# Side chains at the interface of a minibinder and a DUF5071 protein

The target is a DUF5071 domain-containing protein from Desulfovibrionaceae.

Target sequence: MQEAEIKKYIYKIIMDKCTADEEARQDALGEFIAMTMPNIDEGAVRNIKAMIPPITDLYDKWANMFVERLLETVPRNQIEELCSGTSDNDSALVLVYIMFMESERMEKQVAEDIAAFAPTQDDEAGNIASAYIRSKLTLIAEEQKKKDAIIQ

Starting minibinder sequence: SPNYVLSFEELEEVLEAVEGEETAENLRQYFPDLLKQLTLTLKKYRELEAAGDPEDEDEIEETFEKVKFVLKIMMRTWKRLDEAEEREKNQ

Predicted structure:
């Protein structure tokens, strides 16, 4: 496979997981805020919701960072095997991506990217957005582990 | 590299080897084998679950714990690789 084909395949696998249910995102974010910060003021909630509309651009950036890191770390022939289209290999890619996103490197990167992304810098809003993204990544990891463990 | 799922003892030896490795180049050499172990272990886990044999319940649980352990070793290897790359960049 050419490098571009590898990148496109891995990117698609990751982005499909990260952007699932994006149209319901505003409702999910509102519920997450209500559960984690029940006394938060209404103005802060509005700022957080306004700050996160193009989060898909952040998922795009982070998926591409993963693809680049994988290509730097793993020999091409092994990556080509991962891109063979089997369910086992797709599951492995998702799990390795979650592991990558949970690393110290990406913990810092996510925090920086969210902070830079906010049009009005509000430390509380940035912290909530970061916690929401980490909670979503954790949920994806748990669902993937359960899906790999259980055949419906 | 093996075409079978390693034992926990063998995986612990890999983790110890990673912890003792100092150069970025040597750390990178672990990833092909770790990825192979991840895919083999996931495949074994899925096949045992699909078979649905109650006699395999302990093996299913053990295999799932191996998936998590392989991921732990991979995360540790990447952390150490990041550290080694930073040191070598600053020489």
């Amino acid at each position: 496979m050419q490098e571009a084909e590898i990148k496109k395949y891995i990117y698609k696998i990751i982005m499909d997981k990260c952007t699932a249910d994006e149209e319901a995102r505003q409702d999910a974010l509102g519920e997450f805020i209500a559960m984690t910060m029940p006394n938060i003021d209404e103005g802060a909630v509005r700022n957080i919701k306004a700050m996160i509309p193009p989060i898909t651009d952040l998922y795009d950036k982070w998926a591409n960072m993963f693809v680049e890191r994988l290509l730097e770390t793993v020999p091409r022939n092994q990556i080509e095997e991962l891109c063979s289209g089997t369910s086992d290999n797709d599951s492995a890619l998702v799990l390795v991506y979650i592991m990558f996103m949970e690393s110290e490197r990406m913990e810092k990167q996510v925090a920086e990217d969210i902070a830079a992304f906010a049009p009005t810098q509000d430390d509380e809003a940035g912290n909530i957005a970061s916690a929401y993204i980490r909670s979503k990544l954790t949920l994806i990891a748990e669902e993937q582990k359960k899906k790999d463990a259980i055949i419906q | 590299s093996p075409n079978y799922v390693l034992s926990f003892e063998e995986l612990e030896e890999v983790l110890e080897a990673v912890e003792g490795e100092e150069t970025a180049e040597n750390l990178r050499q672990y990833f092909p084998d770790l990825l192979k172990q991840l895919t083999l272990t996931l495949k074994k886990y899925r096949e045992l679950e699909a078979a649905g044999d109650p006699e395999d319940e302990d093996e299913i649980e053990e295999t799932f714990e191996k998936v998590k352990f392989v991921l732990k070793i991979m995360m540790r290897t990447w952390k150490r690789l990041d550290e080694a790359e930073e040191r070598e960049k600053n020489q």

All structures and effects on binding described here are computed predictions, not laboratory measurements.

## The target surfaces around Asp88 and Met99

The first mutant carries R46K, in binder helix 2. Its predicted affinity is about that of the starting design, which serves as the reference (the best design so far) and keeps that role.

Binder Arg46 lies against target Asp88 and forms a salt bridge with it. Lysine still touches Asp88, but pairs its charge with target Asp148 and hydrogen-bonds to target Ser87 and Ser91. This polar patch seems to offer a long, positive side chain alternative partners.

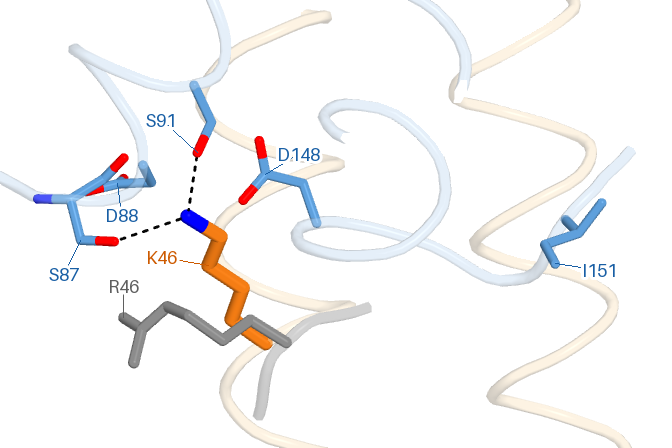
R46K near target Ser87, Asp88, Ser91 and Asp148, with the old side chain in gray, the new one in orange and target residues in blue. Throughout, dashed lines are the polar contacts of just the one model drawn; the text follows the consensus of the predictions, so the two can differ.

W78Y, in helix 3, has no appreciable effect on predicted binding, and the reference stays as it is.

Binder Trp78 nestles among target Phe66, Arg69, Leu70, Val96, Met99 and Phe100, with a hydrogen bond to Thr73. The smaller tyrosine keeps only the contacts with Arg69 and Met99. An aromatic ring may be enough here, although the contacts do not explain why so much packing can go at no apparent cost.

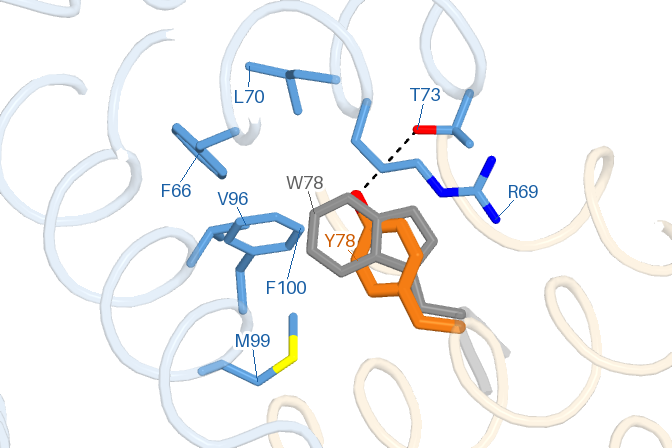
W78Y among target Phe66, Arg69, Leu70, Thr73, Val96, Met99 and Phe100.

## The middle of binder helix 2

The takeaway for T39S is that predicted binding deteriorates, so threonine stays.

Binder Thr39 only grazes target Leu82, Asn89 and Ala92. Serine keeps the hydroxyl but lacks the methyl group, and it no longer reaches Ala92. Farther away, target Gln78 loses its hydrogen bond to the backbone of binder Pro32 and its packing with binder Leu35. A lightly touching residue may therefore help to seat a whole helix.

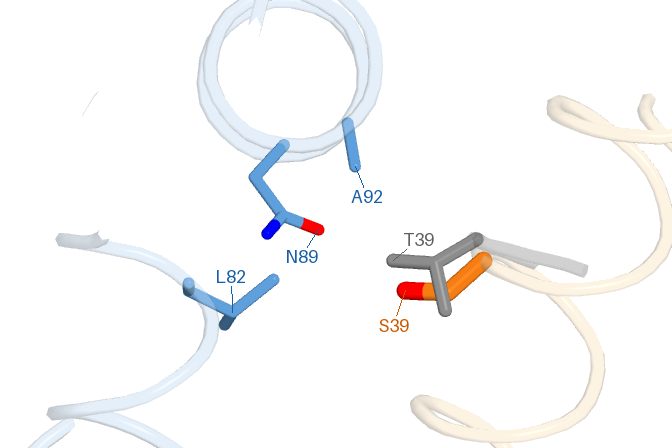
T39S beside target Leu82, Asn89 and Ala92.

For this binder, L35E is predicted to hinder binding severely, and it is not carried forward.

Binder Leu35 rests against target Val74, Gln78 and Leu82, a largely nonpolar surface. The mutant cannot be placed reliably on the target, so its contacts are unknown. A likely difficulty is that glutamate would have to shed water without gaining a positive partner among those residues.

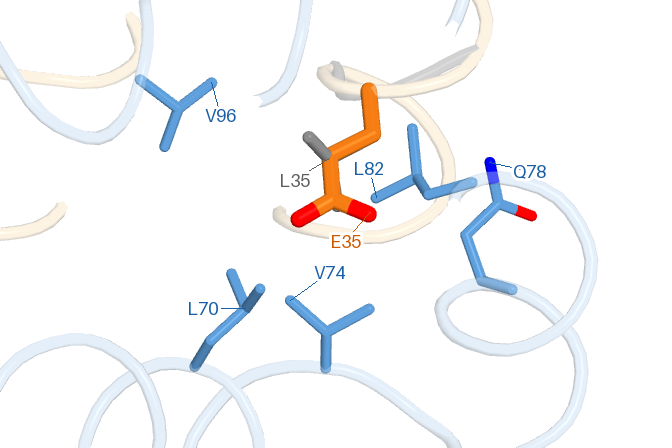
L35E laid onto the reference pose, near target Leu70, Val74, Gln78, Leu82 and Val96.

With L42V in place, predicted binding is far stronger than for the reference. This mutant becomes the new reference.

Binder Leu42 packs against target Ala92 and Leu95, whereas the shorter valine just brushes target Asp88, Ser91, Leu95 and Ile150. The surroundings change too: binder Arg46 keeps its salt bridge and now also engages target Ser87, Ser91, Ile150 and Ile151. One reading is that less bulk at position 42 lets the neighbors settle against the target, including its C-terminal end.

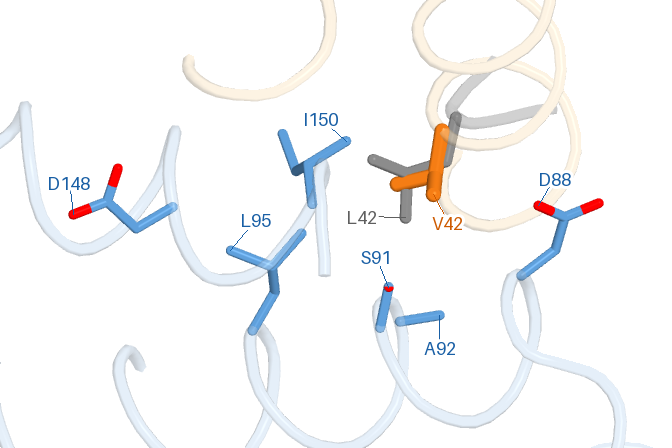
L42V facing target Asp88, Ser91, Ala92, Leu95 and Ile150.

## The target's C-terminal end and the adjoining Ser91 patch

F64V, in helix 3, destabilizes the modelled complex, and the reference keeps its phenylalanine.

In the reference, binder Phe64 lies across target Glu143, Lys146, Lys147 and Ile150. Valine makes no lasting contact with the target. Even charged residues offer nonpolar surface along their carbon chains, and a broad ring can probably cover that surface where valine falls short.

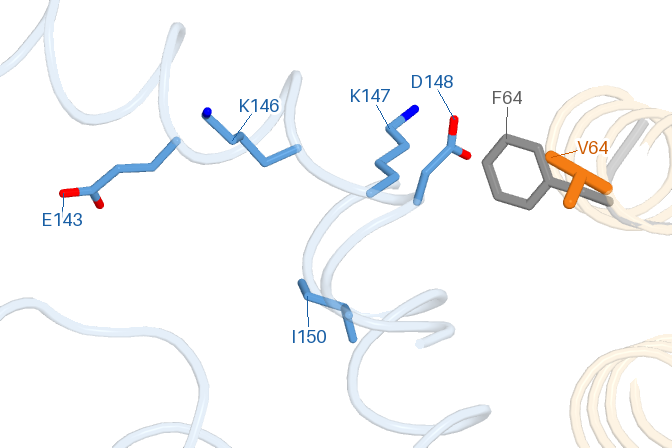
F64V opposite target Glu143, Lys146, Lys147 and Ile150.

For R46T, predicted affinity is greatly diminished versus the reference, so the mutation is dropped.

Binder Arg46 combines its salt bridge to target Asp88 with packing against Ser87 and Ile150. It also hydrogen-bonds to target Ser91 and the backbone of Ile150 and Ile151. Threonine manages only a hydrogen bond to Asp88, and the binder shifts on the target. Since lysine is tolerated in the starting design, reach and positive charge appear to be what matters.

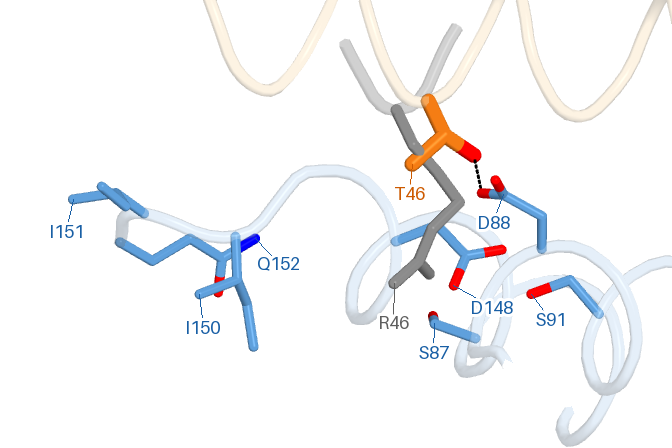
R46T with target Ser87, Asp88, Ser91, Ile150 and Ile151.

V42M sharply weakens predicted binding, and valine is retained.

In place of the light touch of binder Val42, methionine presses against target Ser91, Ala92 and Leu95. Binder Tyr45 gains a contact with target Ala149, while binder Arg46 loses its packing against target Ser87. Leucine and methionine both pack more firmly than valine and both fare worse, which suggests that a longer side chain here disturbs the fit around it.

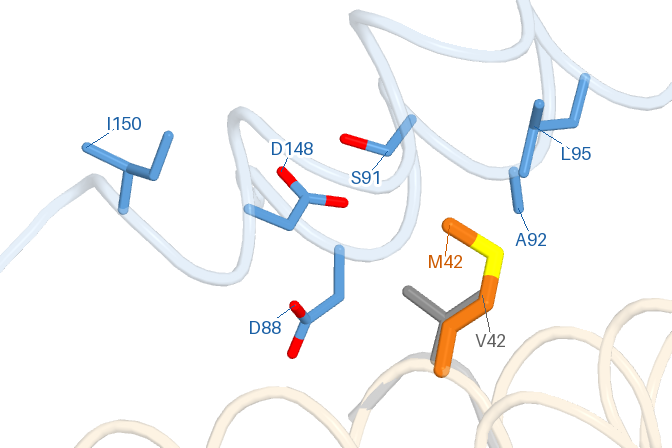
V42M next to target Ser91, Ala92, Leu95 and Ile150.

The takeaway for R46P is that computed binding deteriorates badly. The reference is unchanged.

No dependable arrangement of the complex emerges for this mutant. Proline cannot reproduce the salt bridge and hydrogen bonds that binder Arg46 makes around target Asp88. It also lacks the backbone amide hydrogen used in helical hydrogen bonding, so it may distort helix 2 as well.

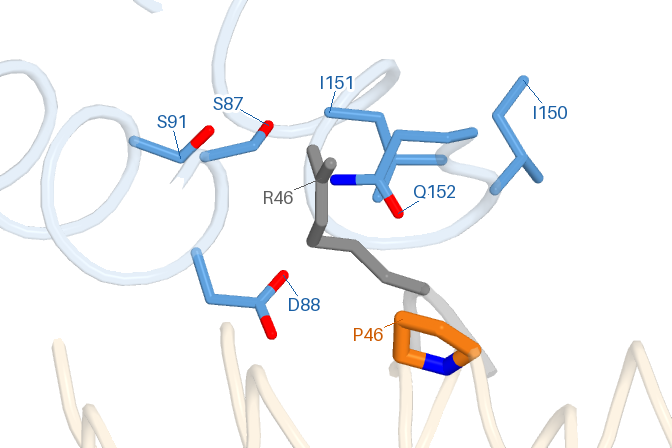
R46P near target Ser87, Asp88, Ser91, Ile150 and Ile151.

## Charges on helix 3 and packing along helix 2

For this binder, D82S is expected to hinder binding greatly, so aspartate stays.

Binder Asp82, on helix 3, forms salt bridges with target Arg69 and Arg105. With serine, the binder's position on the target becomes uncertain. A neutral hydroxyl is presumably a poor substitute for a carboxylate that offsets the charge of these neighboring arginines.

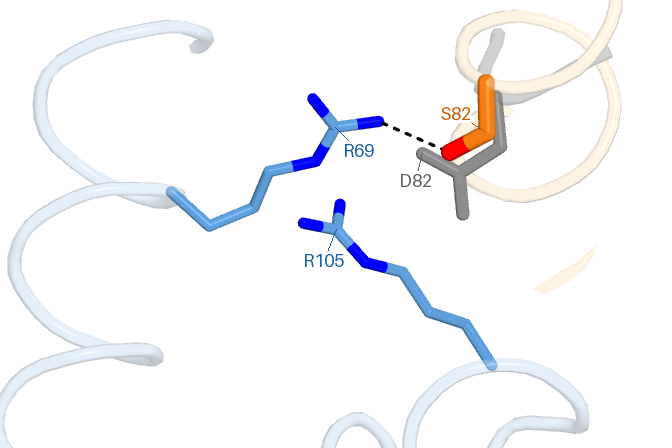
D82S facing target Arg69 and Arg105.

With E61R in place, modelled binding is far weaker than for the reference, and the mutant is set aside.

Binder Glu61, toward the other end of helix 3, forms a salt bridge with target Lys147. Arginine reverses the charge and plausibly turns attraction into repulsion. This inference rests on the reference structure, because the mutant yields no trustworthy complex to inspect.

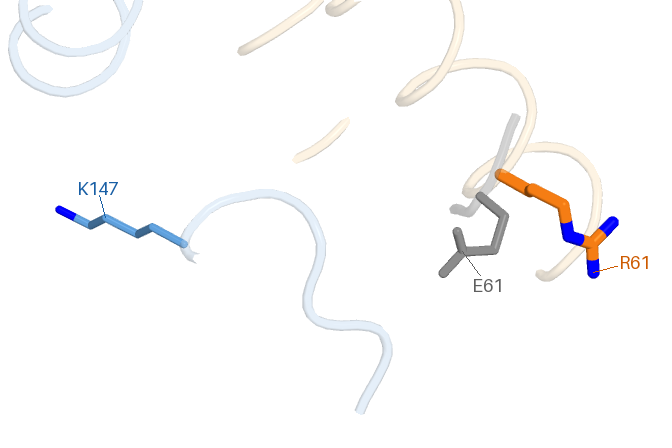
E61R beside target Lys147.

K68H destabilizes the predicted complex with the target and is not kept.

Binder Lys68, also on helix 3, lies along target Glu143 and forms a salt bridge with it. Histidine finds no consistent partner. It is shorter and mostly uncharged at neutral pH, so it probably lacks both the reach and the charge for this pairing.

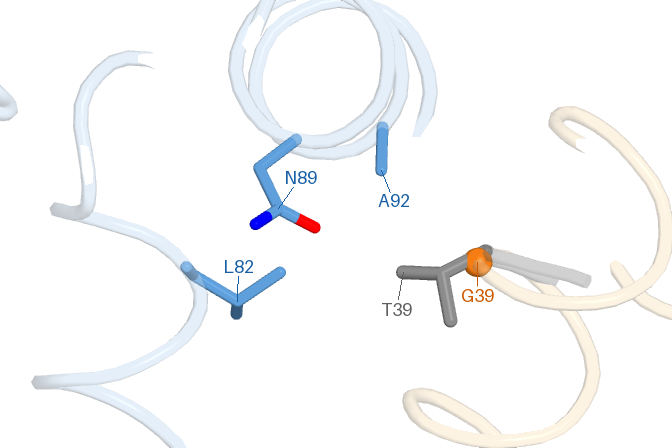
K68H near target Glu143 and Lys146.

For T39G, back on helix 2, computed affinity falls far below that of the reference. Threonine again stays.

Glycine removes the side chain with which binder Thr39 skims target Leu82, Asn89 and Ala92, and the mutant has no well-defined placement. Together with the serine mutant, this suggests that threonine's modest bulk matters. Glycine's flexibility may also loosen the helix.

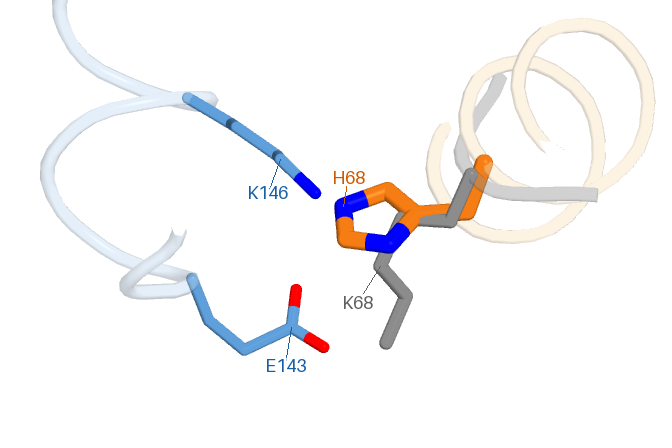
T39G with target Leu82, Asn89 and Ala92.

L35Y weakens predicted binding by a wide margin, leaving leucine in the reference.

Tyrosine brings a rigid ring and a hydroxyl to the spot where binder Leu35 meets target Val74, Gln78 and Leu82. The resulting complex is too uncertain for contacts to be assigned. Since glutamate also fares poorly, the site seems to prefer a nonpolar side chain of moderate size.

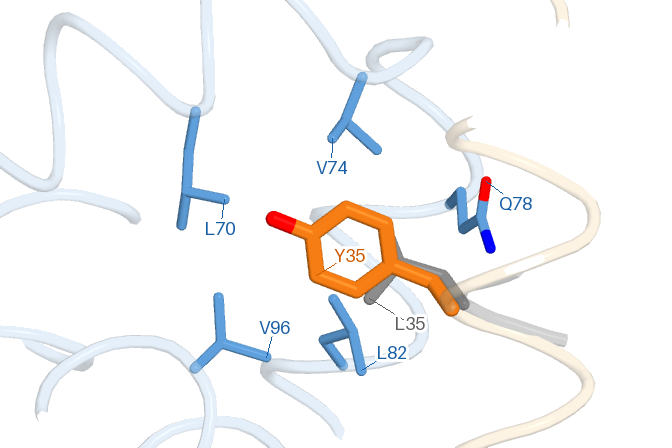
L35Y among target Leu70, Val74, Gln78, Leu82 and Val96.

The takeaway for K79L is a steep decline in expected binding, so the reference stands.

Binder Lys79, on helix 3, both leans on target Glu104 and pairs with its charge. Leucine holds no steady contact there. Its shorter, nonpolar side chain has little to offer a carboxylate, and the missing salt bridge is the likely cause.

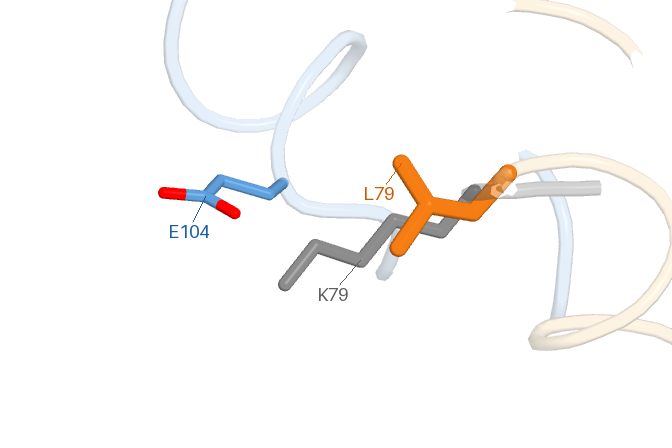
K79L opposite target Glu104.

For this binder, P32G is predicted to help binding. It joins L42V in the new reference.

Binder Pro32, in helix 2, sits against target Pro75 and makes a backbone hydrogen bond to target Gln78. Glycine only brushes target Val74, Pro75 and Gln78, and binder Leu35 loses its contact with Gln78. In exchange, binder Arg28 hydrogen-bonds to the backbone of target Glu72 and packs against Thr73, while binder Phe31 reaches target Met99. Removing the rigid proline ring may let this stretch settle in a way that benefits its neighbors.

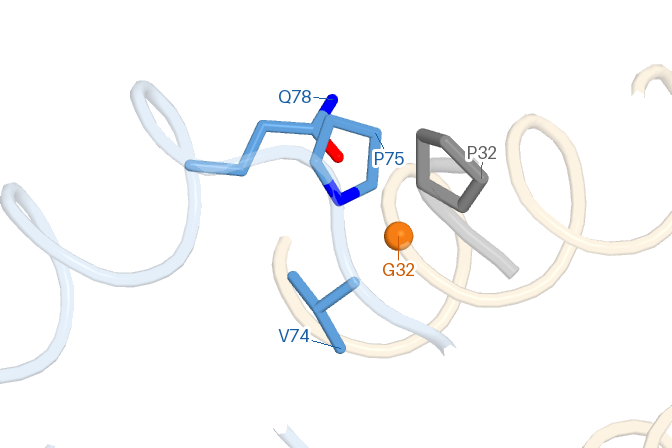
P32G beside target Val74, Pro75 and Gln78.

## The interface as a whole

The best design of the series carries L42V+P32G. Its predicted binding is far better than that of the starting design, and its interface is modelled with confidence.

Final sequence: SPNYVLSFEELEEVLEAVEGEETAENLRQYFGDLLKQLTLTVKKYRELEAAGDPEDEDEIEETFEKVKFVLKIMMRTWKRLDEAEEREKNQ

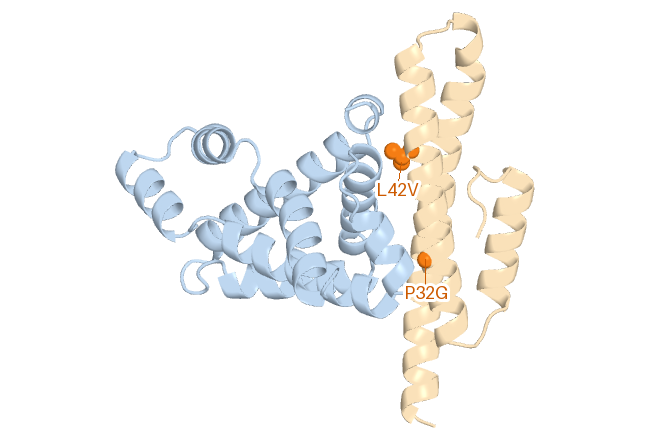
The whole final complex, with the target in pale blue, the binder in pale orange and the L42V+P32G positions as orange spheres.

The predictions favor a nonpolar core presented by helices 2 and 3. Binder Phe31, Leu35, Leu38, Leu71, Met74, Met75 and Trp78 cover the target surface around Val74, Leu82, Ala92, Leu95 and Met99, though only positions 35 and 78 in this group are probed by mutation. Position 35 favors leucine over glutamate or tyrosine, while position 78 accepts tryptophan or tyrosine in the starting design. Beside the core, a large ring at binder position 64 suits the target's C-terminal helix.

Around the core, the predictions favor complementary charges. Binder position 46 calls for a long, positive side chain near target Asp88, and binder Asp82 supplies the acid for target Arg69 and Arg105. Binder Lys79 pairs with target Glu104. Binder Glu61 and Lys68 are also worth keeping, although their salt bridges in the L42V reference are not among the final design's contacts.

Where the binder touches lightly, the favored residues are glycine at 32, threonine at 39 and valine at 42. The predictions argue against lengthening the side chain at 42, trimming those at 39 or 64, putting proline at 46, and neutralizing or reversing the charges at 46, 61, 68, 79 and 82.